Biochemist: The target is a bacterial AsnC family transcriptional regulator: MATAMVLVTADPGKDRKVAQELKKIKGIEGVCLVSGLYDVVATVRGGSAEDILGTVYDKIRALPGVRGSHTMFCLEV

The starting nanobody, numbered sequentially, is: QVQLQESGGGLVQAGGSLRLSCAASGSTFSDDTKGWYRQAPGKQREFVAISIDGLTYVAGSVKGRFTISRDNAKNTVYLQMNSLEPEDTAVYYCNVDLFLDSYWGQGTQVTVSA

In silico complex, binder last:
């Protein structure tokens, strides 16, 4: 089981809609609107790092209003 | 700033192979995200492949036929395209994502004839 924090930037005025759509994607467990350089943070889980990249590139970045994303893979301590 | 130069496109018969290259210059990092996208006439640009931190992911439509690799010493990302089909005909774009910025090349035409 792999985990990543995915930071998302959205088109102006789209951050809440993007966050709502992210919650519908399988493997996403937590979604927060955030302040700062990014607009939304999601916790993404999958069977492997490749599964997480599939969620990011096939699902998250395909949502209307997503401008970009940055994936940070987690090491459990 | 990052500048991207694609090369390796061209005309090839179905079943053939091509290798695309994208040389990046400027402020890039070994752990940046480099990838390939494509846009066929009249269609939206679509994801093809990504390379991040030694991991790769390839779109399902080209899995098993296309391979992405990178050479950090040359600051270059490659797309090896095998078993090409006419449906692969498109302009192929190189992409580098650095933090909040997304950089794109000018694109290279790939045409696959029946």
């Amino acid at each position: 089981m792999a985990t990543a924090m995915v930071l998302v930037t959205a088109d102006p005025g789209k951050d809440r809609k993007v966050a709502q759509e992210l919650k519908k994607i399988k493997g996403i467990e937590g979604v927060c609107l955030v302040s700062g350089l990014y607009d939304v943070v999601a916790t993404v889980r999958g069977g492997s790092a490749e599964d997480i990249l599939g969620t990011v590139y096939d699902k998250i970045r395909a949502l209307p209003g997503v401008r970009g994303s940055h994936t940070m893979f987690c090491l459990e301590v | 700033q990052v500048q991207l130069q694609e090369s390796g496109g061209g005309l090839v018969q179905a079943g053939g192979s091509l290798r695309l290259s994208c040389a990046a210059s400027g402020s890039t990092f070994s752990d940046d995200t480099k990838g390939w996208y494509r846009q066929a006439p009249g269609k939206q640009r679509e994801f093809v492949a990504i390379s991040i931190d030694g991991l790769t992911y390839v779109a399902g439509s080209v899995k098993g036929r296309f391979t992405i690799s990178r050479d950090n010493a040359k600051n270059t990302v490659y797309l090896q395209m095998n078993s090409l089909e006419p449906e692969d005909t498109a302009v192929y774009y190189c992409n580098v994502d650095l933090f909040l910025d997304s950089y794109w090349g000018q694109g290279t035409q790939v045409t696959v004839s029946a």

Structural biologist: All structures and binding outcomes here are computed, not measured.

Biochemist: What does L100->V in the binder's CDR3 do?

Structural biologist: It is predicted to be tolerated, with essentially no change. Valine lies against target L37 and Y38 as leucine does, so the shorter hydrophobic side chain seems sufficient. The starting design remains the parent, the best so far, on which the next edit is made.

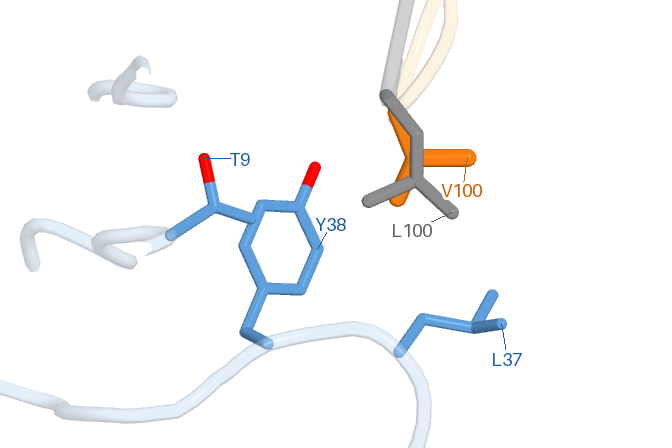
L100->V near target L37 and Y38, with the old side chain gray, the new one orange and target residues blue. Each close-up shows one of several predicted models, with close polar atoms joined by dashes; the text counts only contacts that most of the models share.

Biochemist: And F99->P, next door?

Structural biologist: Predicted affinity is higher. Phenylalanine only grazes target Y38, whereas proline makes a backbone hydrogen bond to it and rests against target H70. The rigid ring may hold the loop in a shape suited to that bond. P99 is carried forward.

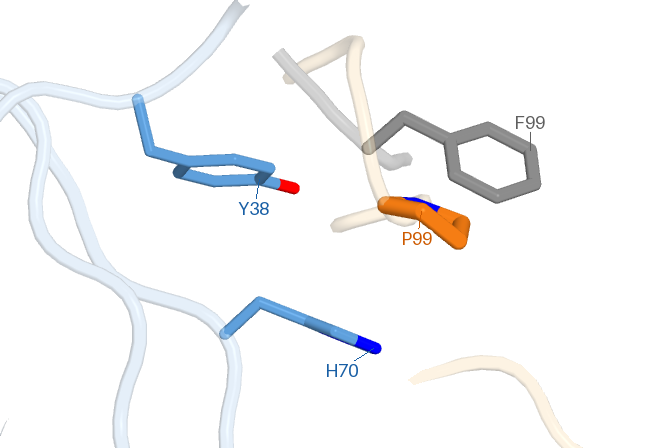
F99->P beside target Y38 and H70.

Biochemist: How does S102->E, further along CDR3, fare?

Structural biologist: Computed binding goes down, so serine stays. It has no lasting target contact, while glutamate forms a salt bridge with target R61. That looks favorable, and the contacts don't explain the loss.

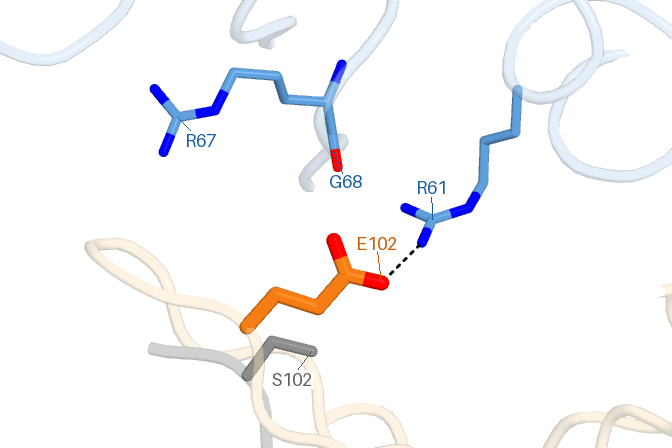
S102->E with target R61, R67 and G68.

Biochemist: What about Y57->F in the binder's CDR2?

Structural biologist: That is a large predicted loss. Phenylalanine still covers target E50, L53, G54 and D58, but lacks the hydroxyl that hydrogen-bonds to D58. This suggests the bond matters, and the parent keeps tyrosine.

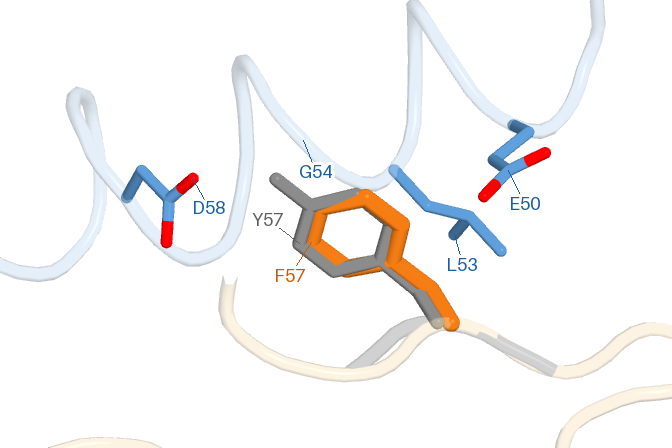
Y57->F against target E50, L53, G54 and D58.

Biochemist: Back in CDR3, what happens with L100->P?

Structural biologist: The modelled interaction gets weaker. Leucine's packing against target L37 and Y38 shrinks to a light touch on Y38, and binder P99 loses its backbone hydrogen bond, perhaps because consecutive prolines reshape the loop. Binder Y37 gains a hydrogen bond to target R61, but the edit is dropped.

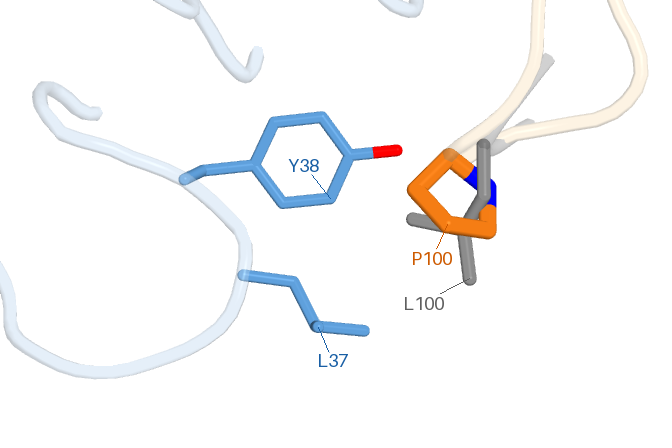
L100->P next to target L37 and Y38.

Biochemist: The next round tries Y57->N in CDR2. What comes of it?

Structural biologist: It is predicted to be severely damaging and is discarded. The binder can no longer be placed reliably, so its new contacts are unknown. Asparagine can form hydrogen bonds, but probably lacks the reach and broad surface that tyrosine offers the target helix.

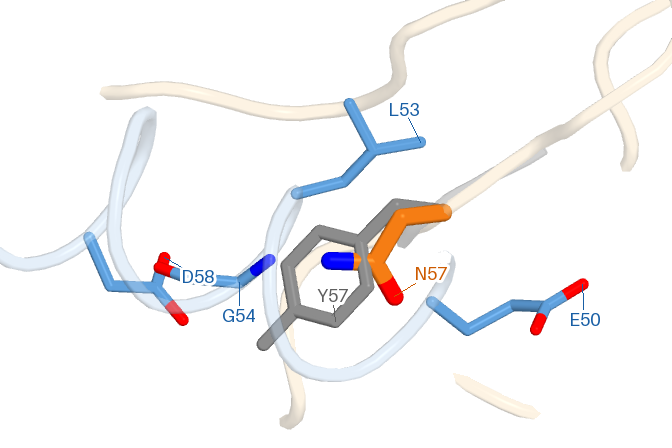
Y57->N with target E50, L53, G54 and D58.

Biochemist: What about D53->G + D97->E + S102->E, across CDR2 and CDR3?

Structural biologist: Together they give a predicted gain and become the parent. Binder position 53 has no stable contact before or after. E97 keeps aspartate's salt bridge to target R61 and, being one carbon longer, also packs against and hydrogen-bonds to the target's Y57. Target R61 additionally gains a salt bridge with binder E102 and a hydrogen bond with framework Y37. No single edit can take the credit, and S102->E alone is a predicted loss, so context may matter.

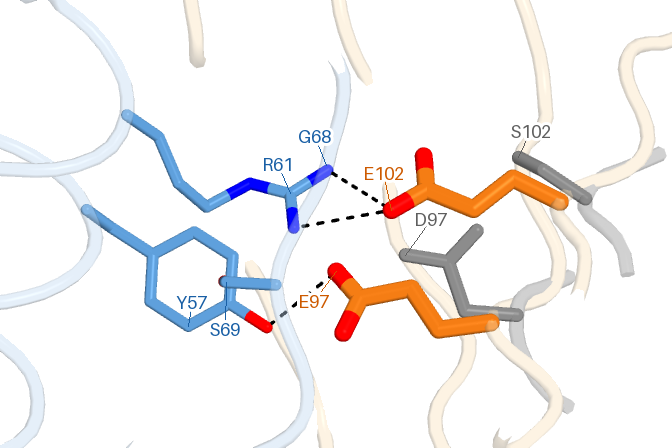
D97->E + S102->E around target Y57, R61, G68 and S69.

Biochemist: How does L55->R + T56->S + Y57->N in CDR2 turn out?

Structural biologist: Computed binding falls sharply, with no dependable pose, and the parent stands. Its L55 sits on target A49, L53 and F73, a hydrophobic patch likely to suit charged arginine poorly, while its T56 only brushes target E50 and L53. However, Y57->N is already a large predicted loss alone, so the other edits can't be judged.

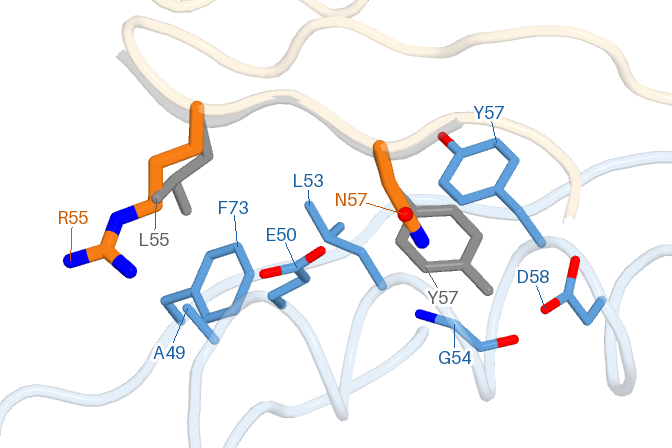
Y57->N + L55->R laid onto the parent's pose, near target A49, L53, D58 and F73.

Biochemist: And Y57->D + P99->Q + L100->P, in CDR2 and CDR3?

Structural biologist: Predicted affinity is far lower, and none is kept. The binder's placement is uncertain, but the edits disturb its contacts with both the target helix and the loop carrying target L37 and Y38. Aspartate would also put negative charge near target E50 and D58, which may repel it.

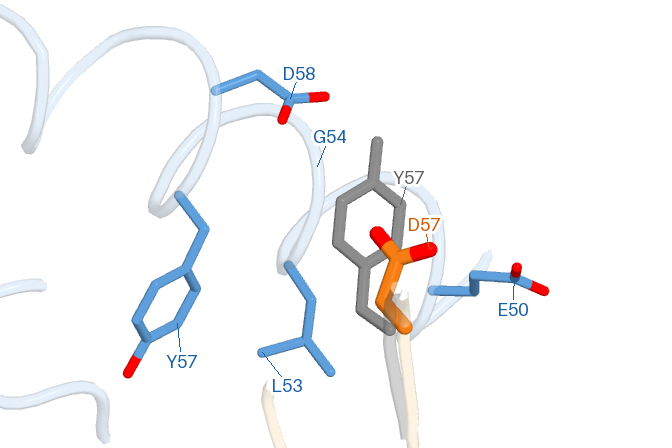
Y57->D superimposed on the parent's pose, with target E50, L53, G54 and D58.

Biochemist: What does P99->Y do in CDR3?

Structural biologist: It is predicted to be damaging, so proline stays. Tyrosine merely skims target Y38, giving up the backbone bond and the packing against target H70. It resembles the original phenylalanine, which suggests backbone shape counts for more here than aromatic bulk.

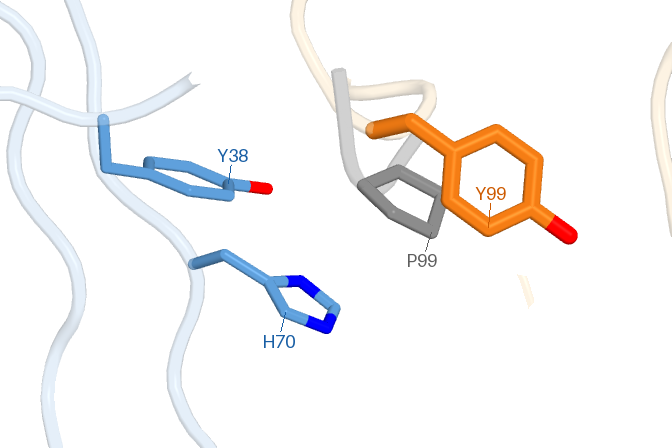
P99->Y near target Y38 and H70.

Biochemist: Over in CDR1, what about T33->P?

Structural biologist: Computed binding goes up, and P33 joins the parent. Threonine has a faint contact with target Y57 and proline has no persistent one, so contacts don't account for the gain. Stiffening of the loop is one possibility.

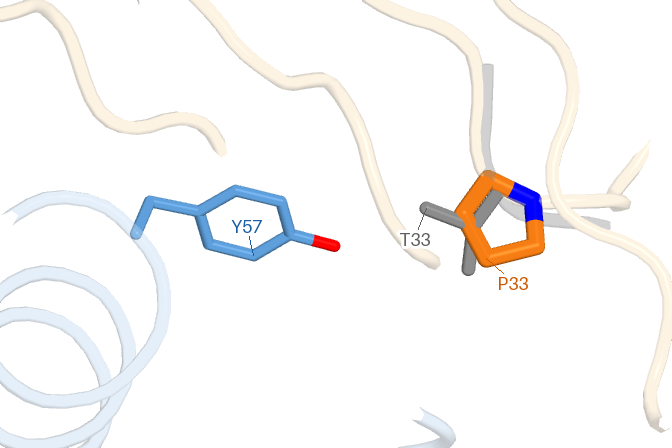
T33->P with target Y57.

Biochemist: How does the round with E102->L in CDR3 go?

Structural biologist: It brings a predicted loss. The salt bridge to target R61 gives way to glancing contacts with target R61 and R67. Glutamate is retained and seems to suit these arginines better than leucine in this parent, although it does worse than serine in the earlier one.

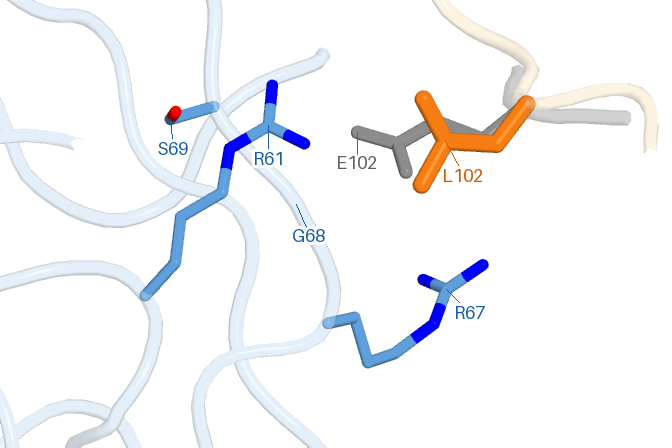
E102->L beside target R61, R67, G68 and S69.

Biochemist: What follows from L55->M + Y57->S + P99->F, spanning CDR2 and CDR3?

Structural biologist: The modelled interaction gets much weaker, leaving the parent unchanged. M55 keeps target A49 and F73 but loses L53. S57 touches target L53 and hydrogen-bonds to the G54 backbone, without tyrosine's bond to D58. F99 loses the backbone bond to target Y38. In the framework, F47 gains contact with target D58, while Y37 loses its bond to target R61. With so much changing, the blame can't be divided.

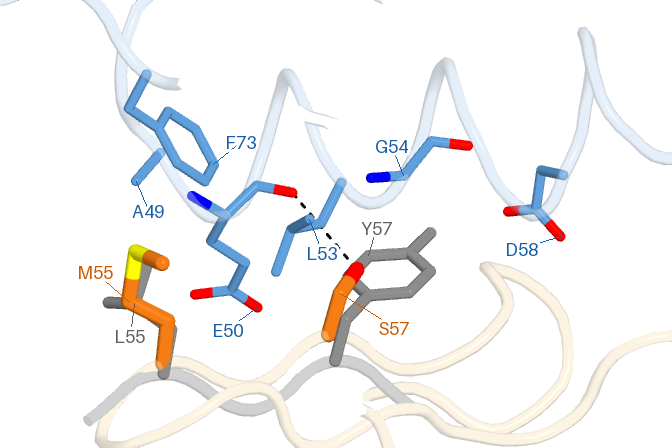
Y57->S + L55->M among target A49, L53, G54, D58 and F73.

Biochemist: And I50->L + L55->F + A59->T, all in CDR2?

Structural biologist: Predicted affinity is lower, so these are set aside. L50 adds target L53 to isoleucine's contact with target Y57, and T59 hydrogen-bonds to target D58, which alanine hardly reaches. But F55 retains only target A49, losing L53 and F73, and binder Y37 again loses its bond to target R61. Those losses plausibly outweigh the additions.

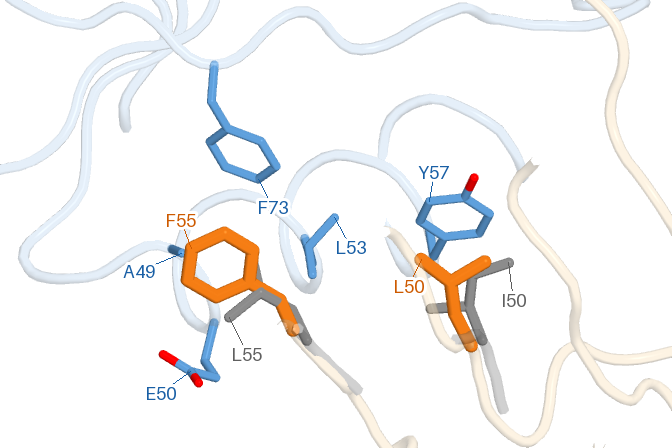
L55->F + I50->L with target A49, L53, Y57 and F73.

Biochemist: What about I50->K + Y57->L + L100->Q, in CDR2 and CDR3?

Structural biologist: The set is predicted to be highly damaging and isn't kept. No trustworthy pose emerges. Lysine and glutamine replace hydrophobic residues that meet target Y57 and the target's L37 and Y38 respectively, and leucine can't make tyrosine's bond to target D58. Any of these could contribute.

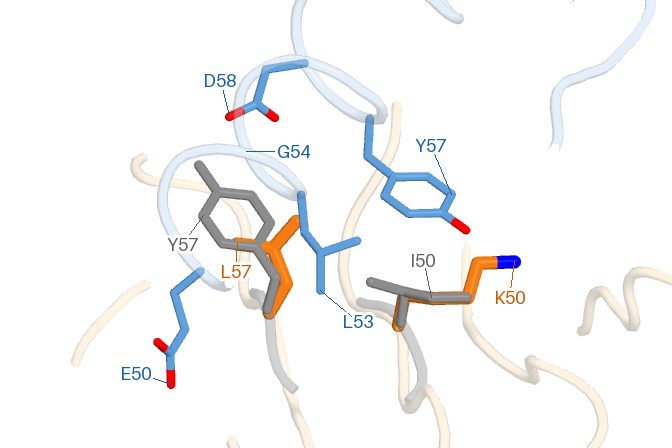
Y57->L + I50->K laid over the parent's pose, near target E50, L53, Y57 and D58.

Biochemist: What does I52->F do in CDR2?

Structural biologist: It is predicted to be advantageous and enters the parent. Isoleucine scarcely reaches target L53, whereas phenylalanine settles against target L53, T71 and F73. The larger ring appears to fill a mostly hydrophobic space between helix and strand. Binder P99 also regains packing against target H70, a contact that comes and goes between parents.

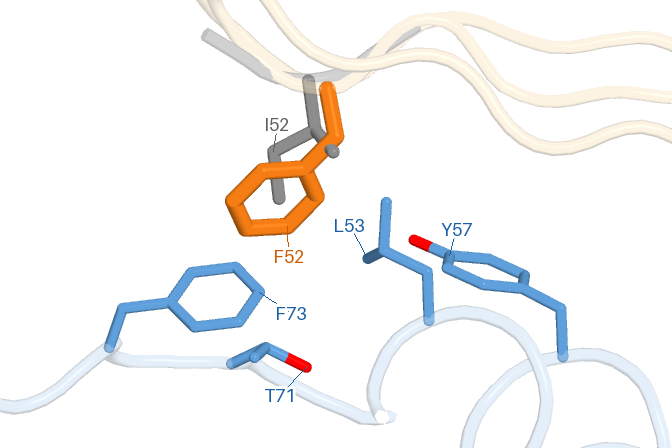
I52->F beside target L53, Y57, T71 and F73.

Biochemist: And Y57->I, in the same loop?

Structural biologist: Computed binding goes down, so tyrosine stays. Isoleucine keeps target E50 and L53 but loses G54 and D58, including the hydrogen bond, and binder L55 loses target F73. The drop is milder than with phenylalanine, which the contacts don't explain, though the parents differ.

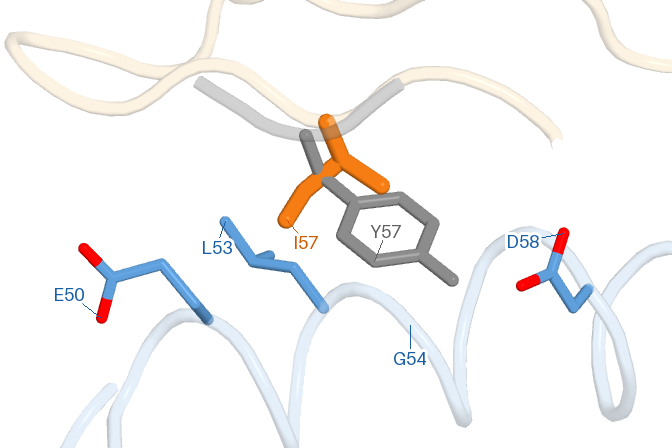
Y57->I facing target E50, L53, G54 and D58.

Biochemist: Which design comes out best overall?

Structural biologist: The one carrying T33->P + I52->F + D53->G + D97->E + F99->P + S102->E, whose predicted affinity is far higher than the starting design's: QVQLQESGGGLVQAGGSLRLSCAASGSTFSDDPKGWYRQAPGKQREFVAISFGGLTYVAGSVKGRFTISRDNAKNTVYLQMNSLEPEDTAVYYCNVELPLDEYWGQGTQVTVSA

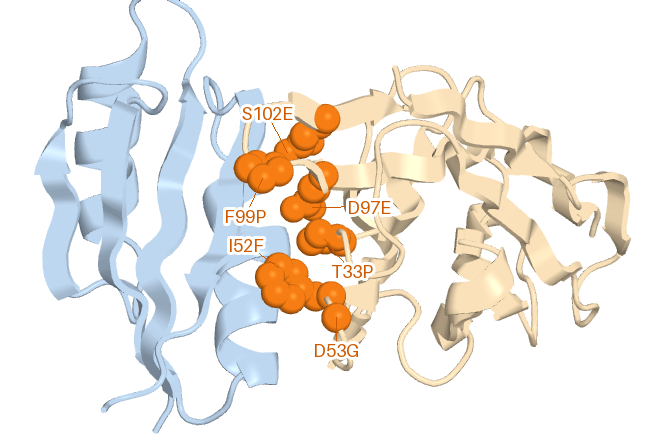
The final complex, with the target pale blue, the binder pale orange and side chains that differ from the start as orange spheres.

Biochemist: So what does this target want from a binder?

Structural biologist: The predictions favor tyrosine at binder position 57, lying along the target helix and hydrogen-bonding to its D58. Nearby, they favor hydrophobic side chains: binder F52 and L55 over target L53 and F73, with binder F47 and I50 against target Y57. Target R61 is met by binder E97, E102 and Y37, though the glutamates are supported as part of a combination that includes G53. Proline is favored at binder position 99, where the backbone bonds to target Y38, and at 33, for less clear reasons. Leucine or valine at 100 suits target L37 and Y38.

The predictions argue against replacing binder Y57, even with phenylalanine, and against aromatics at 99, proline at 100 or leucine at 102. Replacements of binder L55 appear only in combinations, all predicted losses, so leucine is the cautious choice. An added salt bridge or hydrogen bond does not by itself guarantee a predicted gain.